# Mutating a nanobody against a bacterial cobalamin adenosyltransferase

The target, a bacterial ATP:cob(I)alamin adenosyltransferase: MDLLATAKALAERVEAEAARVKVPVAVSVMDVHGNLILQHRMNDAPLFALEISERKAYTSALIKVRTADLLPLVQPGQDLFPLLTLACGRFTAMGGGVPIRESGQVVAGLGVSGGATTQEDMAIVDAVVT

The starting binder, a 122-residue nanobody: QVQLQESGGGLVQAGGSLRLSCAVSGSTFSEYTVGWYRQAPGKQREFVASINARGGTKYRDSVKGRFTISRDNAKNTVYLQMNSLKPEDTAVYYCNAFNFRTSPGFYLNLYWGQGTQVTVSS

The two are predicted to dock like this:
């Protein structure tokens, strides 16, 4: 699999969907070892969206779940609350990160950030990967 | 592969009781922490109760004394007994299961069920 070619195609689809819904975003794609493959910031996307999209991609690539699926378990007092401090604090449960699968195997993580809410980020990501 | 199947939801009058079941298949059930979460329309999914592999339980403060979580390892099933139900308990109830390991390396299995509706009428 050409992972860079896949990442470019994903970023193009994310940016097209983000433009369609008028939500400028940053998009990050990481491999399952935590290496950054590609990162784009659309014009007018907030600068901090780069870091957040990267953390979403990192989390979904390494933990292999949608980042939103972690959110209830990382609340104070919940069993996975300590997860937020692992990997030097790089994990996030903010929605907008999803694992990318090929033949049932996770091969990358995709992270999108820049919406006014994580629901906007999730909608963009879900439109691209479904 | 692990699958979760919730059952036992329905319509009940305030003050009534329901028992939810979460059947866990396709794995070593005894190693998982199993929890119940609920989501009302327009709200975030919130914790209700959990039971870990060793039988330790946790509850949301607002349900303590009314709800009881238990597990039956022989049936690979977790139950949520809900008593003294209130209209504010109305939600879709989701079961989840996870185990988290750091040896030999980082490893998280996390699964969610599809939910069962609980409606409490006044």
């Amino acid at each position: 699999m050409d992972l860079l070619a896949t990442a470019k195609a994903l970023a193009e689809r994310v940016e097209a969907e983000a433009a369609r819904v008028k939500v400028p975003v940053a998009v990050s794609v990481m491999d399952v070892h935590g290496n950054l493959i590609l990162q784009h910031r659309m014009n007018d996307a907030p600068l901090f969206a780069l870091e957040i999209s990267e953390r979403k991609a990192y989390t979904s690539a390494l933990i292999k779940v949608r980042t939103a699926d972690l959110l209830p378990l990382v609340q104070p007092g919940q069993d996975l609350f300590p997860l937020l401090t692992l990997a030097c604090g790089r994990f996030t449960a903010m929605g907008g990160g999803v694992p990318i699968r090929e033949s049932g195997q996770v091969v990358a993580g995709l992270g999108v950030s820049g919406g006014a809410t994580t629901q906007e980020d999730m909608a963009i990501v879900d439109a691209v990967v479904t | 592969q692990v699958q979760l199947q919730e059952s036992g939801g329905g319509l009940v009058q305030a003050g009534g009781s329901l028992r939810l079941s979460c059947a866990v298949s396709g794995s070593t059930f005894s190693e998982y922490t199993v929890g119940w979460y609920r989501q009302a329309p327009g709200k975030q999914r919130e914790f209700v109760a959990s039971i870990n592999a060793r039988g330790g339980t946790k509850y949301r403060d607002s349900v303590k004394g009314r709800f009881t979580i238990s597990r039956d390892n022989a049936k690979n099933t977790v139950y949520l007994q809900m008593n003294s139900l209130k209209p504010e308990d109305t939600a879709v109830y989701y079961c989840n299961a996870f185990n988290f390991r750091t040896s030999p390396g980082f490893y998280l299995n996390l699964y969610w069920g599809q939910g069962t509706q609980v409606t409490v009428s006044s």

The site was largely hydrophobic. On the target, I63, D69, L70 to L73, P82 and L83 lay in helices, while V65, G77 to L80 and L86 lay in loops. The nanobody's CDR3 covered much of this surface with F98, F100, F106, L108 and L110. Its framework residues Y37, R45, F47 and W112 met the target around D69, P72, L73 and Q78, and its CDR2 residue K58 reached target G77 and D79. Numbering runs sequentially along each chain and follows no antibody scheme.

Every structure and effect here came from a computational prediction, and none was confirmed by experiment. Each mutant was built on, and compared with, the best design so far, called the incumbent.

Mutant 1. T102→I, in CDR3, was predicted to bind about as well as the starting design, which remained the incumbent. Neither threonine nor isoleucine kept a consistent hold on the target. The added hydrophobic surface apparently had nothing within reach to bury itself against.

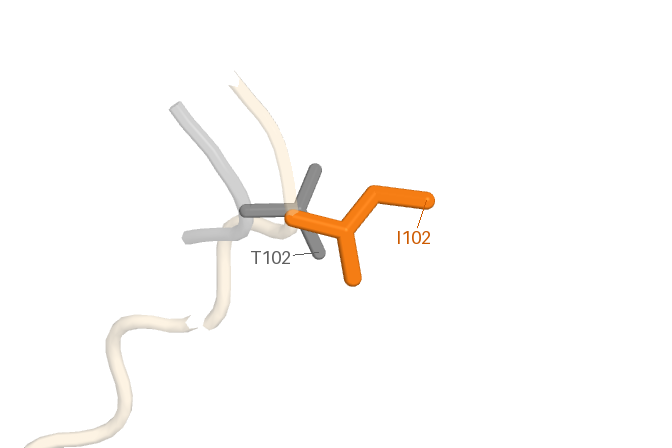
T102→I with the old side chain in gray and the new in orange; target residues are blue in these close-ups, but none is near enough to appear here. Here and below, any dashes link polar atoms that lie close in one sampled model; the text follows the consensus of the predictions, so the two can differ.

Mutant 2. F98→S with F100→Y, both in CDR3, was predicted to bind worse and was dropped. F98 had rested against target L73, D79 and L80, and the much smaller serine gave up all of that. Tyrosine at 100 kept the contact with target L80 but not the one with L86. Lost hydrophobic packing was a likely cause, though the mutations' separate shares were unknown.

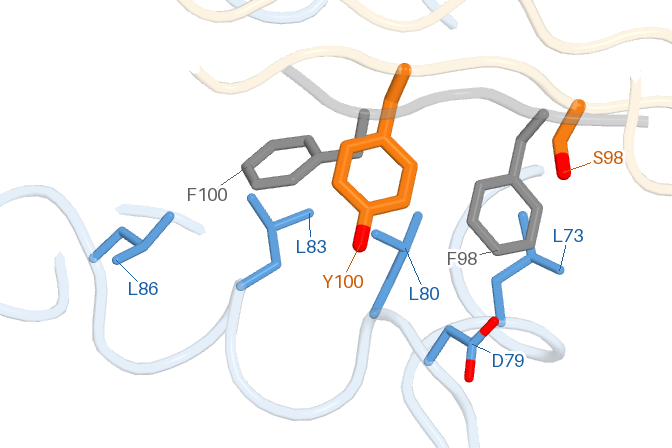
F98→S and F100→Y beside target L73, D79, L80, L83 and L86.

Mutant 3. F98→W left predicted binding essentially unchanged, so the incumbent stayed. Tryptophan touched the same target residues as phenylalanine: L73, D79 and L80. There seemed to be room for a larger ring, but it found no new partner.

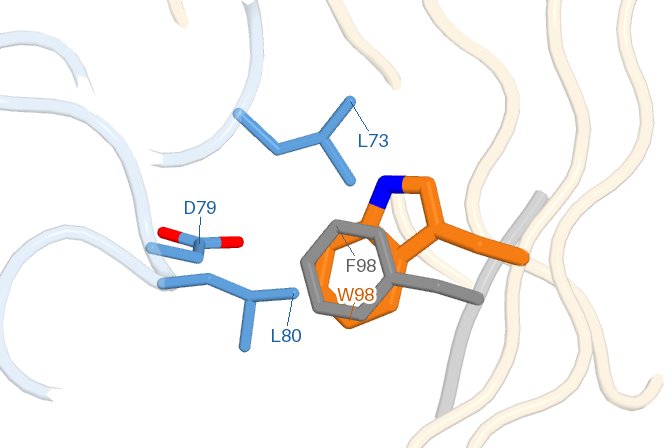
F98→W with target L73, D79 and L80.

Mutant 4. T33→R, in CDR1, was predicted to bind better and became the incumbent. The short threonine had only grazed target D79, whereas arginine had the length and positive charge to form a salt bridge with it. That pairing was the likeliest source of the gain. Nearby, target L73 lost contact with the binder's F98 and picked up its Y37 and N96.

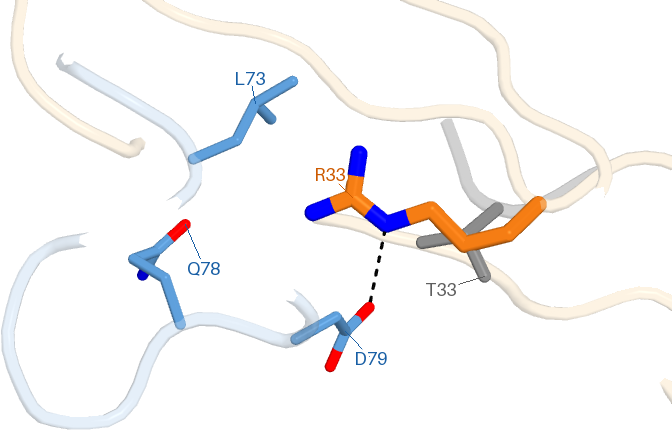
T33→R near target L73, Q78 and D79.

Mutant 5. T102→L made no appreciable difference to predicted binding and was not kept. Leucine brushed target L86, which threonine had not reliably reached, and the binder's Y37 gained a contact with target Q78. Such a glancing touch at 102 probably buried too little surface to matter.

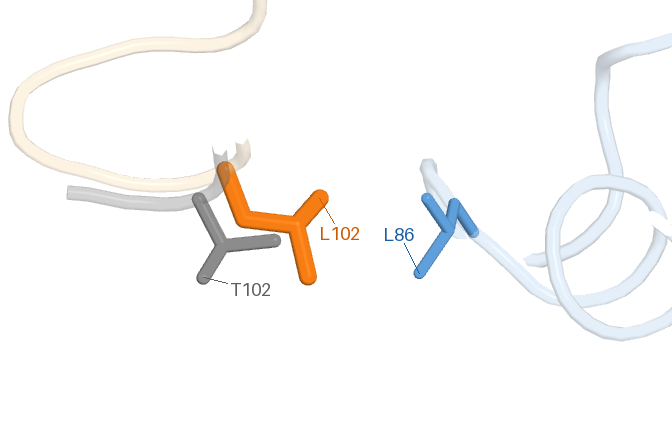
T102→L and target L86.

Mutant 6. With R33→Y, the nanobody was predicted to bind worse, and arginine stayed. Tyrosine still lay against target D79, but a neutral ring could not form the salt bridge. The binder's F106 also slipped off target I63. The comparison suggested that position 33 needed to complement the aspartate's charge, and that simply covering it was not enough.

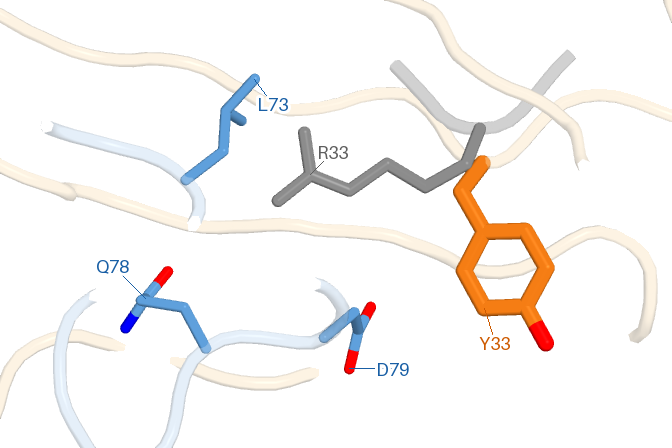
R33→Y alongside target L73, Q78 and D79.

Mutant 7. F98→L was predicted to bind better, giving a new incumbent with R33 and L98. Leucine retained phenylalanine's contacts with target D79 and L80, and the changes appeared around it. The binder's R33 settled against D79, its Y37 met target Q78, and its L108 reached target L83. In exchange, binder K58 lost its salt bridge to D79, N96 left target L73, and L110 left target V65. A more compact hydrophobic side chain may have let its neighbors fit better, although this mix of gains and losses offered no clear-cut explanation.

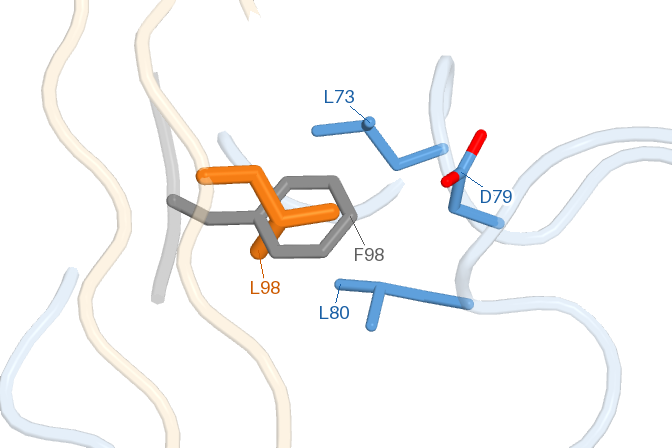
F98→L among target L73, D79 and L80.

Mutant 8. K58→L, in CDR2, was predicted to bind far worse and was discarded. The contacts did not explain this, since lysine and leucine both just skimmed target G77. Lysine's positive charge may still have helped near the acidic target D79, even without a persistent salt bridge. A residue with little direct contact was not necessarily free to change.

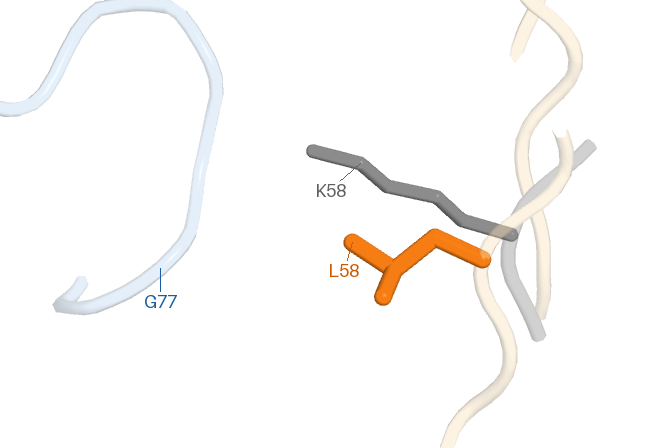
K58→L next to target G77.

Mutant 9. Combining F106→L and L110→R in CDR3 gave a mutant predicted to bind far worse, and the incumbent stood. The mutant could not be placed reliably on the target, so its new contacts were unknown. Previously, F106 had covered target I63, L83 and L86, and L110 had leaned on target L73. Shrinking the ring could have left a gap, and arginine would have brought a charge to a hydrophobic spot. Either or both might have been responsible.

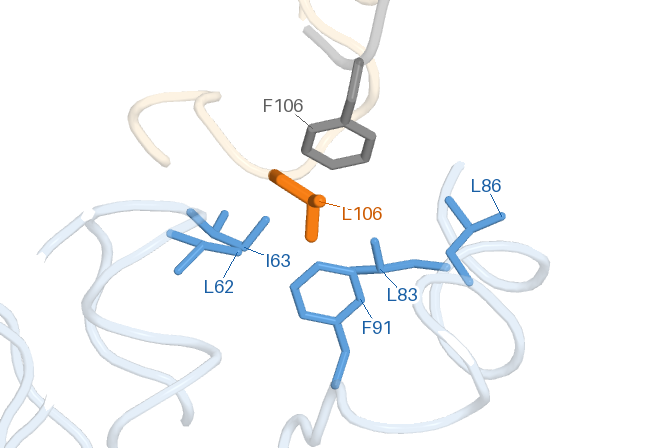
F106→L, with the mutant overlaid on the earlier design's pose, among target L62, I63, L83, L86 and F91.

Mutant 10. F100→Y together with T102→L was predicted to bind better and took over as the incumbent. Phenylalanine at 100 had by then touched only target L80. Tyrosine kept that contact, lay against target D79, and hydrogen-bonded to both its side chain and its backbone. L102 now nestled against target P82 and L86, while the binder's W112 let go of target L73.

Both mutations had appeared before: Y100 beside S98 in mutant 2, without these hydrogen bonds, and L102 in mutant 5, with no benefit. Their value therefore seemed to depend on their surroundings, which now included R33, L98 and each other. Neither could be credited alone.

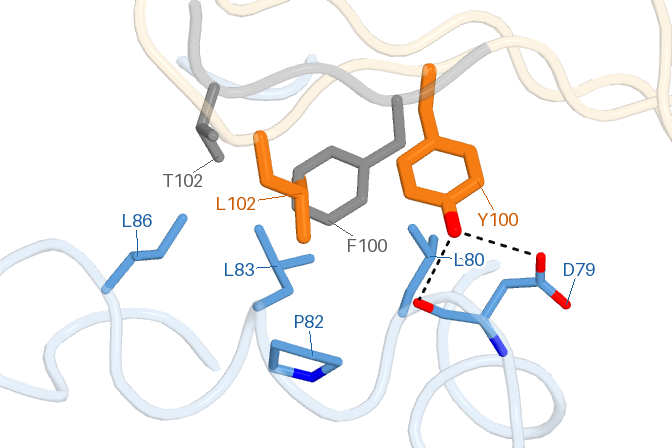
F100→Y and T102→L with target D79, L80, P82, L83 and L86.

Mutant 11. Y100→I was predicted to bind worse, so tyrosine was retained. Isoleucine still touched target L80, but with neither the ring's reach nor its hydroxyl it lost all contact with target D79. The binder's L102 also came away from target P82 and L86, although it had not been mutated. This suggested that Y100 both engaged D79 and held the loop where L102 could reach the target.

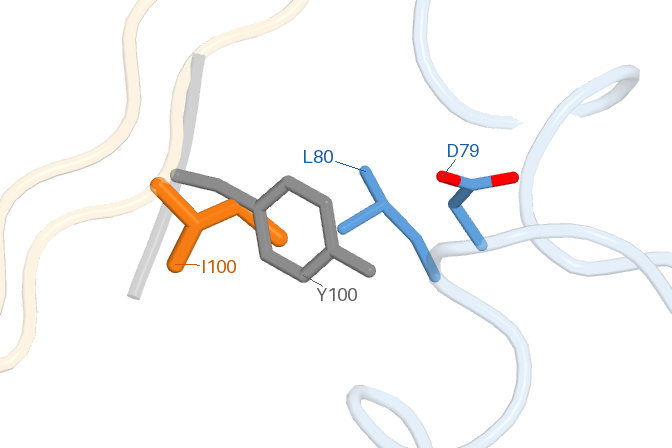
Y100→I beside target D79 and L80.

Mutant 12. The CDR3 pair L102→Y and L108→I was predicted to bind far worse and was set aside. Tyrosine at 102 failed to settle on the target, giving up P82 and L86, while isoleucine at 108 kept leucine's contacts with target I63 and L80. The binder's Y100 lost its hold on the side chain of target D79, and its Y37 left target Q78. The visible damage pointed toward position 102, but isoleucine's branch close to the backbone could also have shifted the loop.

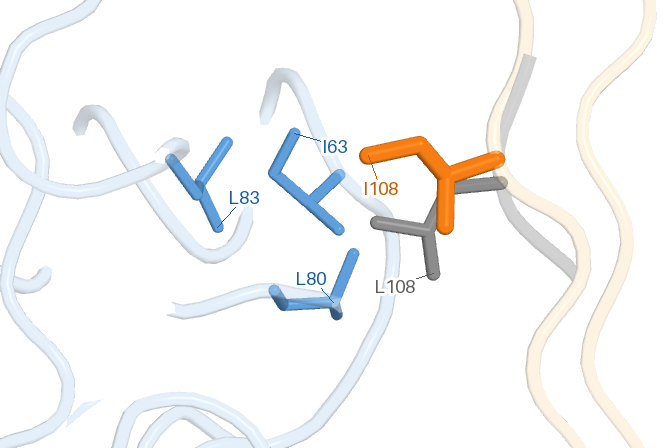
L108→I with target I63, L80 and L83.

Mutant 13. For R33→N, the prediction was worse binding, and the incumbent was kept. Short, neutral asparagine made only faint contact with target D79. The binder's K58 regained its salt bridge to that aspartate, which evidently did not compensate. Binder L98 lost contact with D79, Y100 lost its hydrogen bond to the D79 side chain, and Y37 left target Q78. Arginine thus appeared to support the surrounding interactions as well as supply a charge.

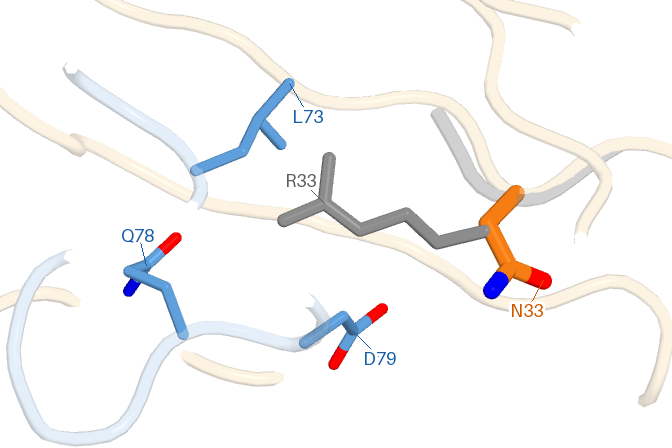
R33→N near target L73, Q78 and D79.

Mutant 14. R33→Q with L98→Y was predicted to bind far worse and went no further. Glutamine scarcely reached target D79, and the salt bridge was gone. Tyrosine at 98 looked productive in itself, keeping the contacts with D79 and L80 while adding target L73 and a hydrogen bond to D79. However, the binder's Y100 lost its grip on that same side chain, and its Y37 left target Q78. The tyrosines may have competed for the aspartate, but removing arginine had disrupted Y100 in mutant 13 too, so the cause stayed ambiguous.

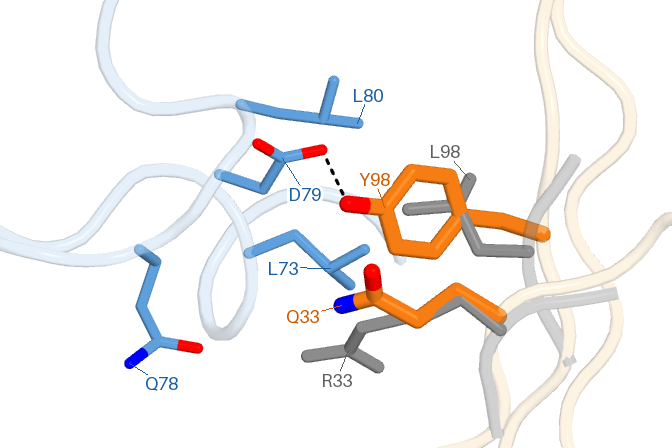
R33→Q and L98→Y with target L73, Q78, D79 and L80.

Mutant 15. Pairing Y100→I with L108→F produced a mutant predicted to bind far worse, which was not adopted. Phenylalanine kept target I63 and L80 and extended to L70, and the binder's Y37 gained target L73. But I100 lost the hydrogen bonds to target D79 and hardly met L80. Binder L98 also left D79, and L102 left target P82 and L86. Since Y100→I alone had cost less in mutant 11, the larger ring at 108 probably added to the harm despite its wider reach.

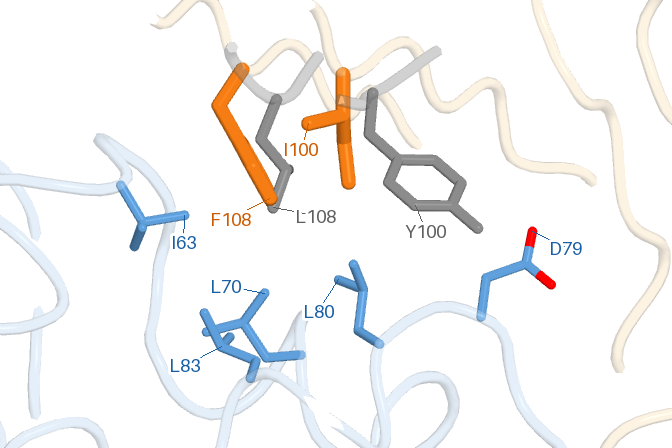
Y100→I and L108→F among target I63, L70, D79, L80 and L83.

Mutant 16. R33→K with L110→V was predicted to bind worse, leaving the incumbent in place. Lysine preserved the salt bridge and contact with target D79. The shorter valine still touched target L73 but fell short of D69, which L110 had reached in the incumbent. The binder's Y37 and W112 gained L73, while Y37 lost target Q78 and L102 lost target L86. Even conservative swaps carried a cost, though whether it came from losing arginine's broad guanidinium group or from trimming the leucine was unresolved.

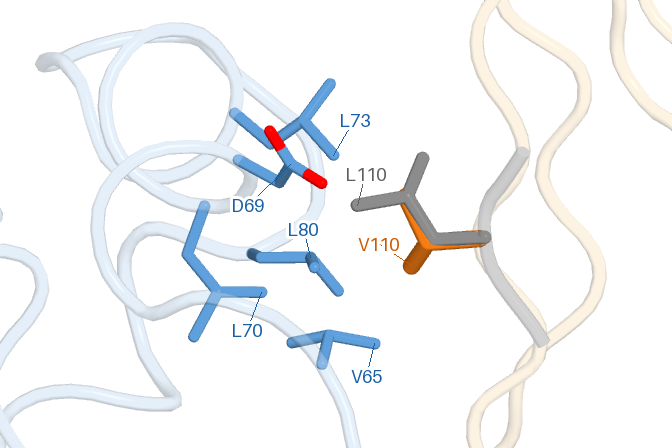
L110→V with target V65, D69, L70, L73 and L80.

Mutant 17. L108→M plus L110→Y was predicted to bind far worse and was not carried forward. No dependable binding arrangement emerged, so there were no new contacts to inspect. In the incumbent, L108 had sat against target I63 and L80, and L110 against target D69 and L73. A flexible methionine and a bulky tyrosine may have fitted that surface poorly, but their effects could not be separated.

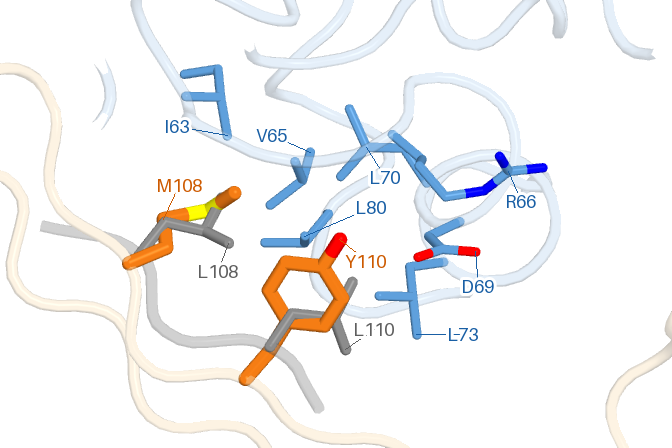
L108→M and L110→Y near target I63, V65, R66, D69, L70, L73 and L80.

The best design overall was mutant 10, carrying T33→R, F98→L, F100→Y and T102→L. It was predicted to bind far better than the starting nanobody, and its interface was modelled with confidence.

Its sequence: QVQLQESGGGLVQAGGSLRLSCAVSGSTFSEYRVGWYRQAPGKQREFVASINARGGTKYRDSVKGRFTISRDNAKNTVYLQMNSLKPEDTAVYYCNALNYRLSPGFYLNLYWGQGTQVTVSS

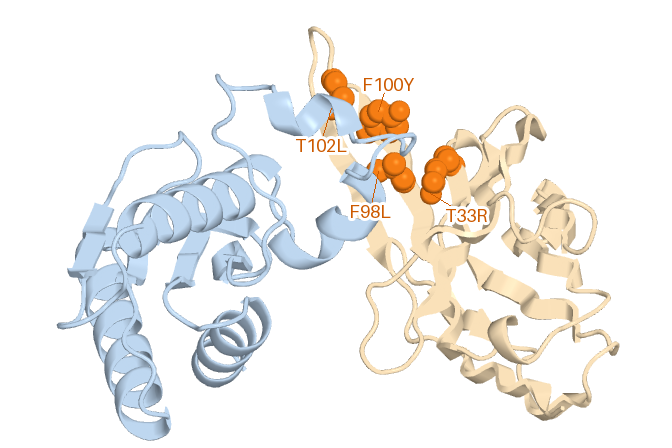
The final complex, with the target in pale blue, the binder in pale orange and the side chains that differ from the start as orange spheres.

For this target, the predictions favored a binder that surrounded D79 with complementary chemistry. That meant arginine at 33 for a salt bridge, tyrosine at 100 for hydrogen bonds, and a compact leucine at 98 against D79 and L80. Leucine at 102 extended the interface to target P82 and L86, but did so firmly only alongside Y100.

The hydrophobic surface formed by target I63, L73, L80 and L83 was best served by the binder's original F106, L108 and L110. Every mutant that altered them was predicted to bind worse, although each carried two mutations. Framework residues Y37, R45, F47 and W112 completed the interface at target D69, P72 and Q78, and were never varied.

The predictions argued against neutral replacements for R33, isoleucine in place of Y100, and leucine in place of K58, despite that lysine's sparse contacts. Paired mutations added more tentative warnings against serine or tyrosine at 98, tyrosine at 102, and extra bulk or charge at 108 and 110. Above all, they favored keeping the network around target D79 intact over gaining a new contact at its expense.